# Mutating a minibinder against a UpxY antiterminator

An arginine on a target loop stood out at this site: in the starting model, binder glutamates paired with its charge while a phenylalanine lay against it. The target was a UpxY family transcription antiterminator from Calditrichota, possibly a single domain of it, and the binder was a 76-residue miniprotein.

Target sequence: MEKWYVLYTRPRHEKKVRDGLIEKNIEVFLPLLTKTLVYKNRKKKSEVPLFNSYLFARFDYKNRFTILETHGVIKLVNFKGVPGVVPEWQIESLRKMLENPESLMLESYFKQGDLVEVVQGPFKGMRGTVVNRKGETRLLITIDGIMQTVSVEIDADNVEAVKQEMPA

Starting binder: QKIKFSVDNIAELSSAQQALYNFMNVAKEFGLLPKLRLPKDFELTGGDEDDEEFEKFFEGLKPQMDEIFDEMEKQQ

Modelled complex:
Amino acid sequence: MEKWYVLYTRPRHEKKVRDGLIEKNIEVFLPLLTKTLVYKNRKKKSEVPLFNSYLFARFDYKNRFTILETHGVIKLVNFKGVPGVVPEWQIESLRKMLENPESLMLESYFKQGDLVEVVQGPFKGMRGTVVNRKGETRLLITIDGIMQTVSVEIDADNVEAVKQEMPA
Amino acid sequence: QKIKFSVDNIAELSSAQQALYNFMNVAKEFGLLPKLRLPKDFELTGGDEDDEEFEKFFEGLKPQMDEIFDEMEKQQ
């Protein structure tokens, strides 16, 4: 059964690893942000990883050695002593954040609150937890294996609680 | 060897500083962090993406990081 895993890569090898895995017909997701960098009064746009040295790959765990043999892959990231599995909804939520990244923030690890789903607006269908900070309502997802949280600003009127489901 | 931070949030680190931070945490998991030789009292302080001095420092670590990655492969 294929699941999403987190890969740690050599620094600045994320795109090479993505391309190498795609060549092996492995489904991958490398979250990238476009940043404007300023060098000596010059501006340069660059696509940089949202999570430096990390990307996501979907495969059956029995095939892990094919992934680990890929140039630039260092390890499968563990969480609580076992390989960390990223739920599909987190992958989909990250994709939606990247489609509308204007308020996107990378944050230190935070995992609190009940799961909600966005039911209208630009983030419709995204899941996460909700916090209120400095007059903003923010929707958060936390990737446990990386110990990092990503958030976007949302309208609190656009979310509903998610009905609890059995873990996979 | 201790990893010191003067920032409250990893987002305040530049991309190069975040890459080093993540490398140091992984090296620590393998018990290999002491093999990374850093300046005395080294600290991740945050900074701009265009910090050329830090970029040169980070690139200078590449031989040491490569050795540590080779050792990680042997342990797996």
């Amino acid at each position: 059964m294929e699941k999403w895993y987190v890969l740690y890569t050599r620094p600045r090898h994320e795109k090479k690893v993505r391309d190498g895995l795609i060549e092996k017909n492995i489904e991958v997701f490398l979250p990238l942000l476009t940043k404007t960098l300023v060098y000596k009064n010059r501006k340069k746009k660059s696509e940089v990883p949202l999570f430096n040295s990390y990307l996501f790959a979907r495969f059956d765990y029995k095939n892990r050695f094919t992934i680990l043999e890929t140039h630039g892959v260092i390890k499968l990231v563990n969480f609580k002593g076992v390989p960390g599995v990223v739920p599909e909804w987190q992958i989909e939520s990250l994709r939606k954040m990247l489609e509308n990244p204007e308020s996107l923030m990378l944050e230190s690890y935070f995992k609190q609150g009940d799961l909600v789903e966005v039911v209208q607006g630009p983030f419709k269908g995204m899941r996460g937890t909700v916090v209120n900070r400095k007059g903003e309502t923010r929707l958060l997802i936390t990737i446990d294996g990386i110990m990092q949280t990503v958030s976007v600003e949302i309208d609190a009127d656009n979310v509903e609680a998610v009905k609890q489901e059995m873990p996979a | 060897q201790k990893i010191k931070f003067s920032v409250d949030n990893i987002a305040e680190l530049s991309s190069a500083q975040q890459a080093l931070y993540n490398f140091m945490n992984v090296a620590k998991e393998f018990g290999l962090l002491p093999k990374l030789r850093l300046p005395k009292d080294f600290e991740l302080t945050g900074g701009d993406e265009d910090d050329e001095e830090f970029e040169k420092f980070f690139e200078g670590l590449k031989p040491q990081m490569d050795e540590i990655f080779d050792e990680m492969e042997k342990q797996q």

All structures were predicted, and each outcome came from scoring a modelled interface, not from measurement. Every trial mutated the baseline, meaning the best binder so far, and was compared with it.

## Trial 1

Phe69Asn replaced a helix 2 ring that rested on target Tyr8, Arg10, Pro11 and Ile74. Gln76Glu changed the last residue, which hydrogen-bonded to the backbone of target Ile74.

The variant was far inferior by the score and had no reliable docking position. A small polar asparagine may have left that patch poorly covered, though the glutamate could also have contributed.

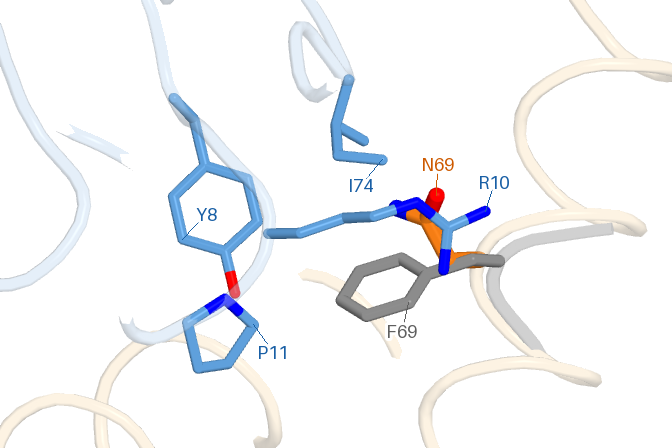
Phe69Asn overlaid on the baseline pose near target Tyr8, Arg10, Pro11 and Ile74, with the old side chain gray, the new one orange and target residues blue. In every panel, a dashed line is a polar contact in that particular model; a bond that most other predictions lack is treated as absent in the text.

## Trial 2

Gln18Glu, Phe30Asp, Asp50Glu and Glu55Met altered residues that respectively hydrogen-bonded to target Asn52, leaned on Lys75, touched Val38 and formed a salt bridge with Arg12.

By the model, this design was much less likely to bind, and its placement was uncertain. Methionine cannot pair with arginine's charge, which was one possible cost.

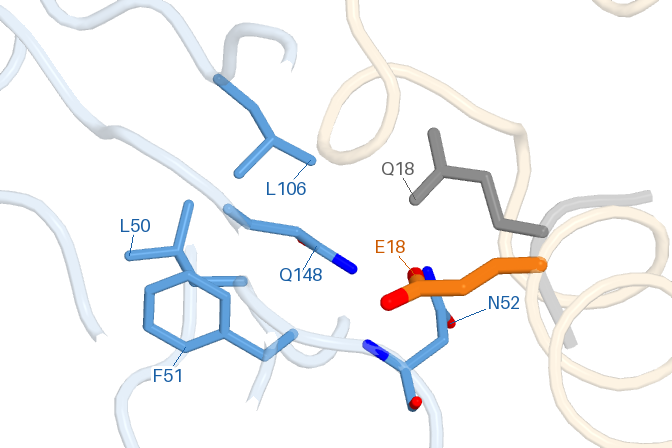
Gln18Glu overlaid on the baseline pose near target Asn52, Leu106 and Gln148.

## Trial 3

Asp50Trp and Glu52Val changed residues that touched target Val38 and grazed Lys40. In helix 2, Phe58Tyr altered the ring against target Pro11 and Arg12, and Asp66Ser replaced a salt-bridge partner of Arg10.

The result was a much poorer predicted binder. Trp50 settled against target Leu37 and Tyr39, but Tyr58 kept only Arg12, and Val52 and Ser66 made no lasting contact. The new packing apparently could not offset losses around the arginines.

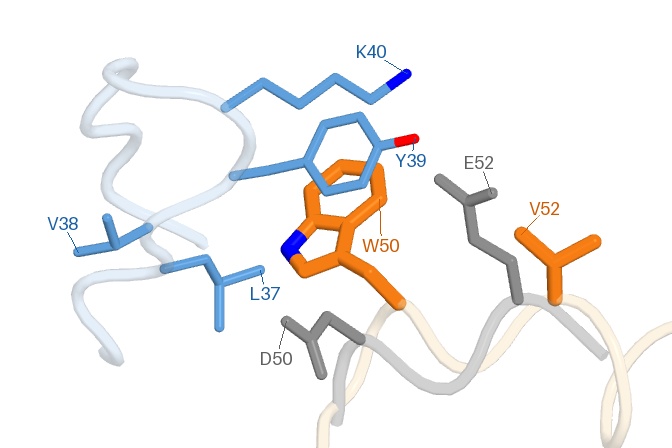
Asp50Trp and Glu52Val beside target Leu37, Val38, Tyr39 and Lys40.

## Trial 4

Ile10Pro replaced a loop residue nestled against target Leu106 and Gln148. With it came Ser15Phe, which had grazed target Lys35 and Asn52, Val26Ala at Tyr8, and Glu55Gln at the Arg12 salt bridge.

By the score, the variant was far inferior. The binder shifted: Phe15 met target Asn52 and Ala26 still reached Tyr8, but Pro10 and Gln55 disengaged. Binder Gln18 and Asn22 also lost contacts with Asn52, suggesting that the disturbance had spread.

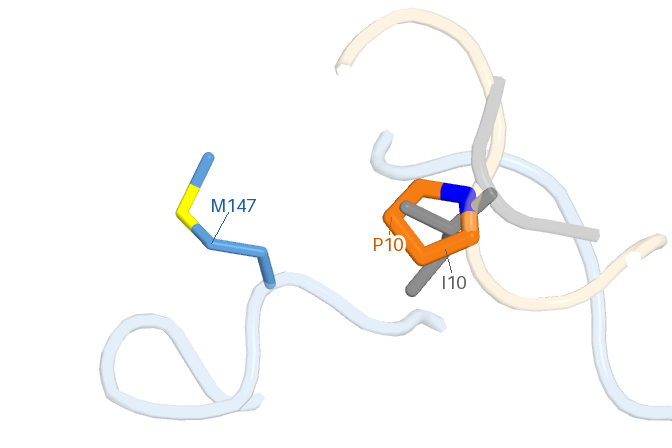
Ile10Pro near target Met147, with the old binder overlaid on the new pose.

## Trial 5

Gln18Met removed an amide that bonded to target Asn52. Phe30Ile, Phe58Ile and Phe69Leu replaced the rings on target Lys75, on Pro11 and Arg12, and on the patch from Tyr8 to Ile74.

Binding became much less likely, by the model, which found no convincing pose. Hydrophobicity alone was apparently insufficient, perhaps because branched side chains lacked the rings' reach.

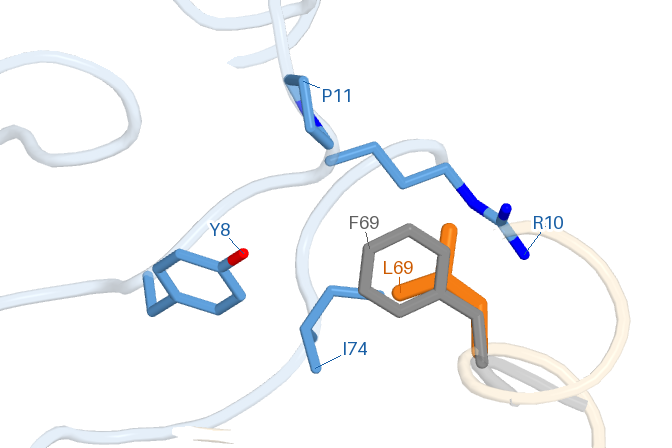
Phe69Leu overlaid on the baseline pose near target Tyr8, Arg10, Pro11 and Ile74.

## Trial 6

Glu29Asp shortened the helix 1 acid paired with target Lys75, and Glu55Arg reversed a charge paired with target Arg12.

This pair gave a far poorer predicted binder with no dependable placement. Repulsion between arginines was a plausible cause, as was the shorter acid's limited reach.

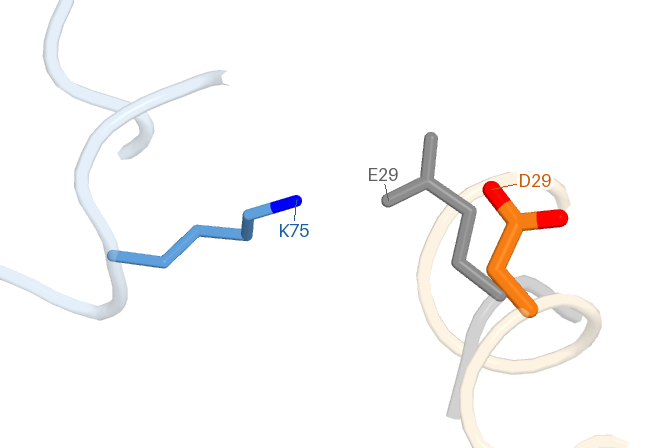
Glu29Asp overlaid on the baseline pose beside target Lys75.

## Trial 7

Gln18Thr and Gln76Ile replaced glutamines that hydrogen-bonded to target Asn52 and to the Ile74 backbone.

The design was greatly inferior by the score and could not be docked with confidence. Threonine is shorter and isoleucine's side chain cannot hydrogen-bond, so both links may have suffered.

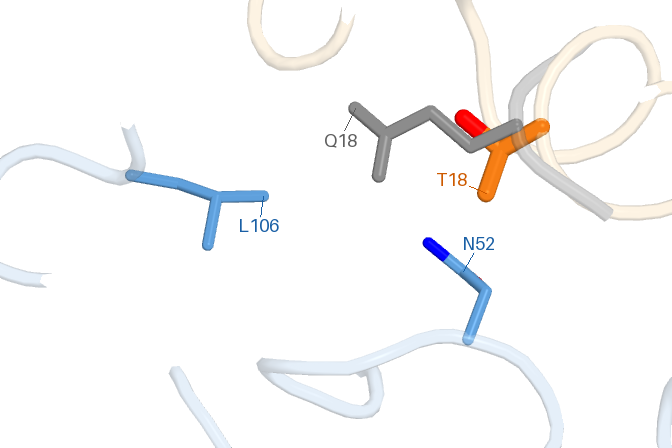
Gln18Thr overlaid on the baseline pose near target Asn52 and Leu106.

## Trial 8

Ala19Asp placed an acid in helix 1, where alanine had only brushed target Pro11, Asn52 and Ser53. Asp48Ser changed a loop residue with no regular target contact.

The variant was a better predicted binder and became the baseline. Asp19 lay against target Pro11, formed a salt bridge with Arg12 and hydrogen-bonded to Asn52, despite the like charge of nearby Glu14. Ser48 stayed unengaged, so the aspartate was the likelier, though untested, source of the gain.

Elsewhere, binder Ser15 gained hydrogen bonds to target Asn52 as Gln18 lost its own. Binder Glu73 paired with target Arg10, while Glu49 released Lys35 and Leu37.

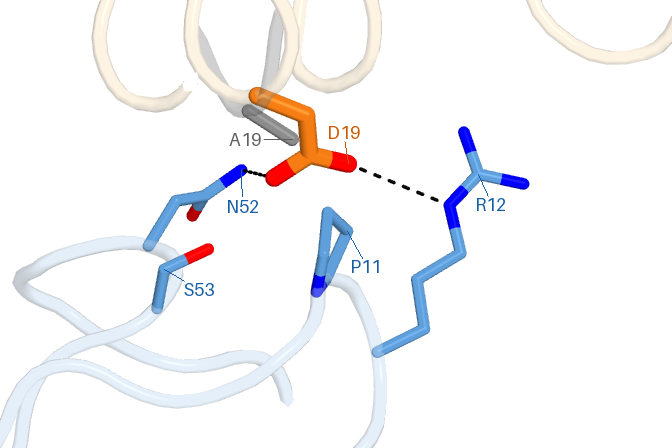
Ala19Asp among target Pro11, Arg12, Asn52 and Ser53.

## Trial 9

Asp19Ala withdrew the acid from target Arg12 and Asn52, and Glu73Gln neutralized a partner of Arg10. Glu49Lys and Phe57Leu changed residues without persistent target contacts.

The model rated this design much less likely to bind and gave it no trustworthy pose. Losing Asp19's interactions probably mattered, but the other mutations clouded the attribution.

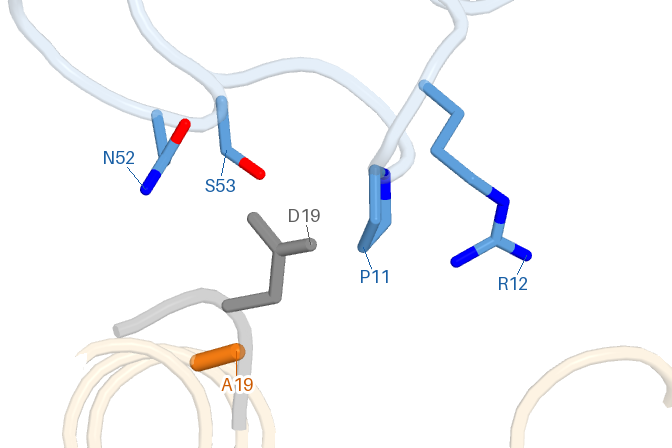
Asp19Ala beside target Pro11, Arg12, Asn52 and Ser53.

## Trial 10

Phe30Met exchanged the ring on target Lys75 for a flexible chain. Glu73Lys reversed the helix 2 charge paired with target Arg10.

The variant proved superior by the score, and both mutations were kept. Met30 still leaned on target Lys75, while Lys73 hydrogen-bonded to the Val73 backbone and lay along Ile74. Lysine's long carbon chain and terminal amine may have suited this mixed surface. Binder Asn22 also reached target Gln148 and Gln76 met Lys75, although Asp70 lost its salt bridge with Arg10.

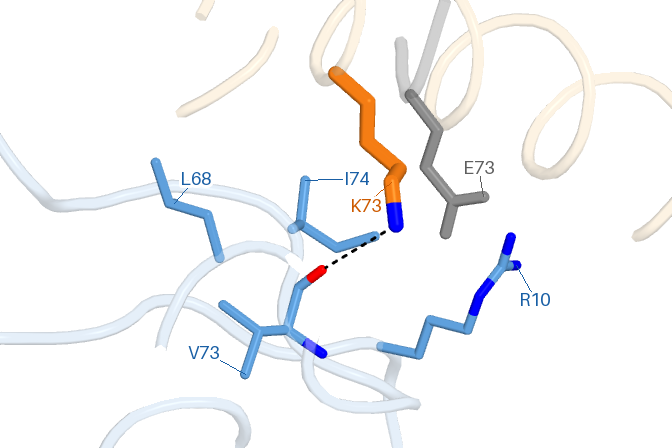
Glu73Lys near target Arg10, Leu68, Val73 and Ile74.

## Trial 11

Gln18Asp changed a residue resting on target Asn52, and Asp19Thr replaced the acid linking Arg12 and Asn52.

A much poorer predicted binder resulted. Asp18 hydrogen-bonded to target Asn52, but Thr19 kept only Pro11. Binder Ser15 lost its bonds to Asn52, and Ile10 left Gln148. An acid one position along apparently could not substitute for Asp19.

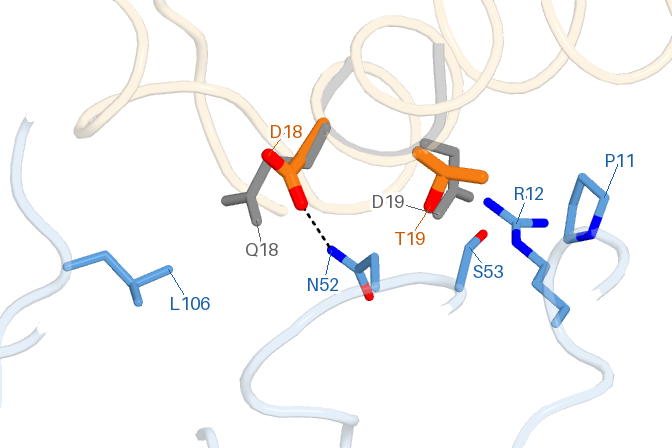
Asp19Thr and Gln18Asp near target Pro11, Arg12 and Asn52.

## Trial 12

Asp19Gln put a longer, neutral amide at the contact with target Arg12 and Asn52. Val26Ala trimmed the side chain on target Tyr8.

This variant was far less likely to bind, by the model, and its position was unresolved. As in trials 9 and 11, the missing charge at 19 was a suspect, though never the only change.

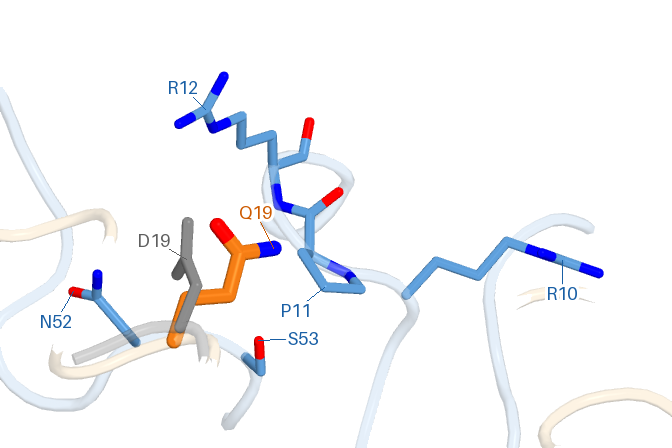
Asp19Gln overlaid on the baseline pose near target Pro11, Arg12 and Asn52.

## Trial 13

Asn9Asp changed a loop residue skimming target Met105 through Ser108. Phe69Gln replaced the ring on target Tyr8, Arg10, Pro11 and Ile74.

The design was inferior by the score. Asp9 only grazed target Leu106 and Ser108. Gln69 hydrogen-bonded to target Tyr8 and Arg10 and packed against Arg10 and Ile74, but not Pro11. Binder Asp70 regained Arg10, and Lys73 bonded to the Leu68 backbone. These polar gains may not have repaid the lost nonpolar cover.

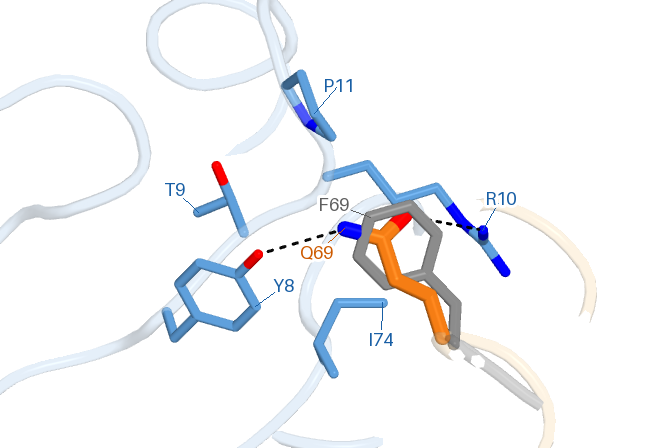
Phe69Gln among target Tyr8, Arg10, Pro11 and Ile74.

## Trial 14

Ala11Gly removed a methyl group touching target Leu106, and Phe69Met replaced the ring on Tyr8, Arg10, Pro11 and Ile74. Glu49Met changed a residue grazing target Leu37, and Lys56Glu one with no stable contact.

By the model, the variant was more likely to bind, and all four mutations joined the baseline. Gly11 formed a backbone-to-backbone hydrogen bond with target Leu106, and binder Val7's backbone bonded to Ser108, perhaps because glycine let the loop approach more closely. Met69 gave up Tyr8 but covered Arg10, Pro11 and Ile74. Met49 and Glu56 stayed unengaged. Binder Asp70 recovered target Arg10, though Lys62 came near the like-charged Arg12. No mutation could be credited alone.

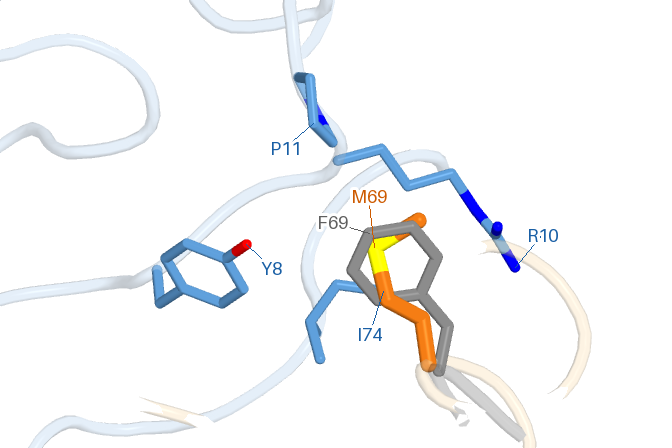
Phe69Met among target Tyr8, Arg10, Pro11 and Ile74.

## Trial 15

Gly11Ile added a branched side chain where the backbone bonded to target Leu106. Glu59Met removed an acid paired with target Arg12.

The outcome was a far poorer predicted binder. The pose moved, and neither new residue held a target contact. Binder Asp8, Ile10 and Glu29 lost their links to target Ser108, Glu107 and Lys75, respectively. Loop crowding and the missing charge were both plausible causes.

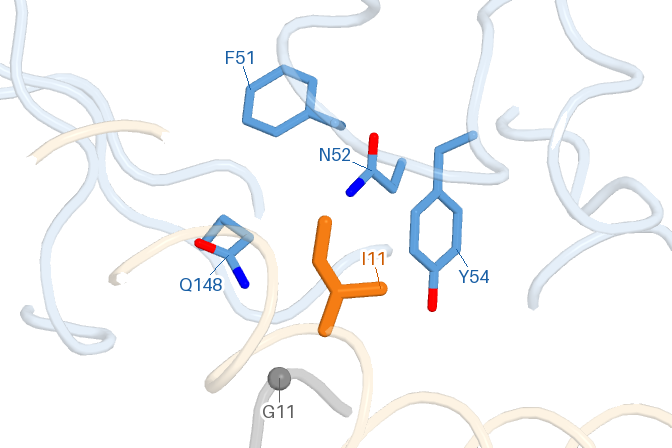
Gly11Ile near target Phe51, Asn52, Tyr54 and Gln148, with the old binder overlaid on the new pose.

## Trial 16

Ala16Ile enlarged a residue brushing target Arg12, and Glu59Leu removed a salt-bridge partner of that arginine. Met69Tyr changed the cover over target Arg10, Pro11 and Ile74, and Gln76Glu the contact with Lys75.

The score placed this variant far below the baseline. In a shifted pose, Ile16 met target Pro11 and Glu76 grazed Lys80, but Leu59 and Tyr69 disengaged. The binder's N-terminal loop also released target Ser108. Added bulk and the lost Arg12 pairing may together have unseated the binder.

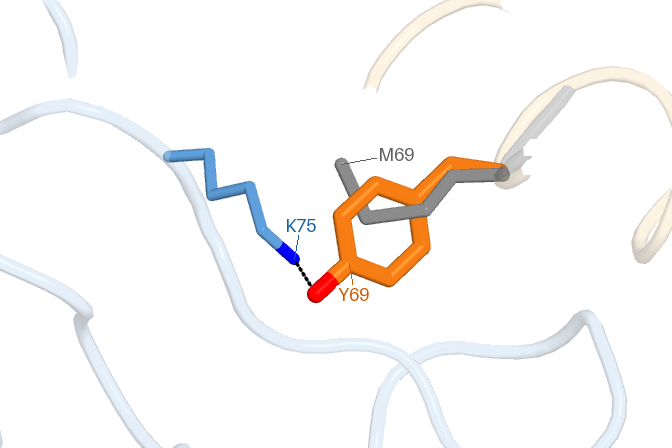
Met69Tyr near target Lys75, with the old binder overlaid on the new pose.

## What the target wants

The best design came from trial 14. It carried Ala11Gly, Ala19Asp, Phe30Met, Asp48Ser, Glu49Met, Lys56Glu, Phe69Met and Glu73Lys, and was a far better predicted binder than the start, with a confidently modelled interface.

Final binder: QKIKFSVDNIGELSSAQQDLYNFMNVAKEMGLLPKLRLPKDFELTGGSMDDEEFEEFFEGLKPQMDEIMDEMKKQQ

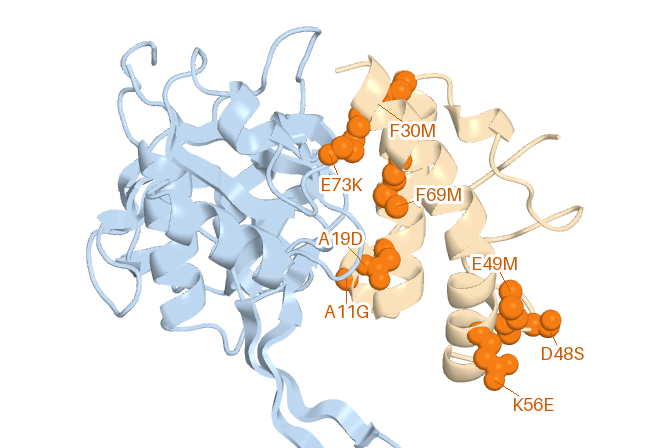
The final complex, with the target pale blue, the binder pale orange and side chains differing from the start as orange spheres.

The predictions favored binder acids facing the target's basic residues: Asp19, Glu55 and Glu59 at Arg12, Asp66 and Asp70 at Arg10, and Glu29 at Lys75. Position 73 was an exception, where lysine could engage the target's Val73 backbone and Ile74.

They also favored nonpolar cover from binder Val26 on target Tyr8, Met30 on Lys75, Phe58 on Pro11 and Arg12, and methionine or phenylalanine at 69 over Arg10, Pro11 and Ile74. Polar Ser15, Gln18, Asp19 and Asn22 surrounded target Asn52. The binder's N-terminal loop, with Ile10 and a small residue at 11, lay along target Leu106 to Ser108.

Because mutations always came in groups, the warnings apply to combinations. The predictions argued against designs that removed acids facing Arg12, put polar residues at 69, replaced Gln18, or placed bulk at 11.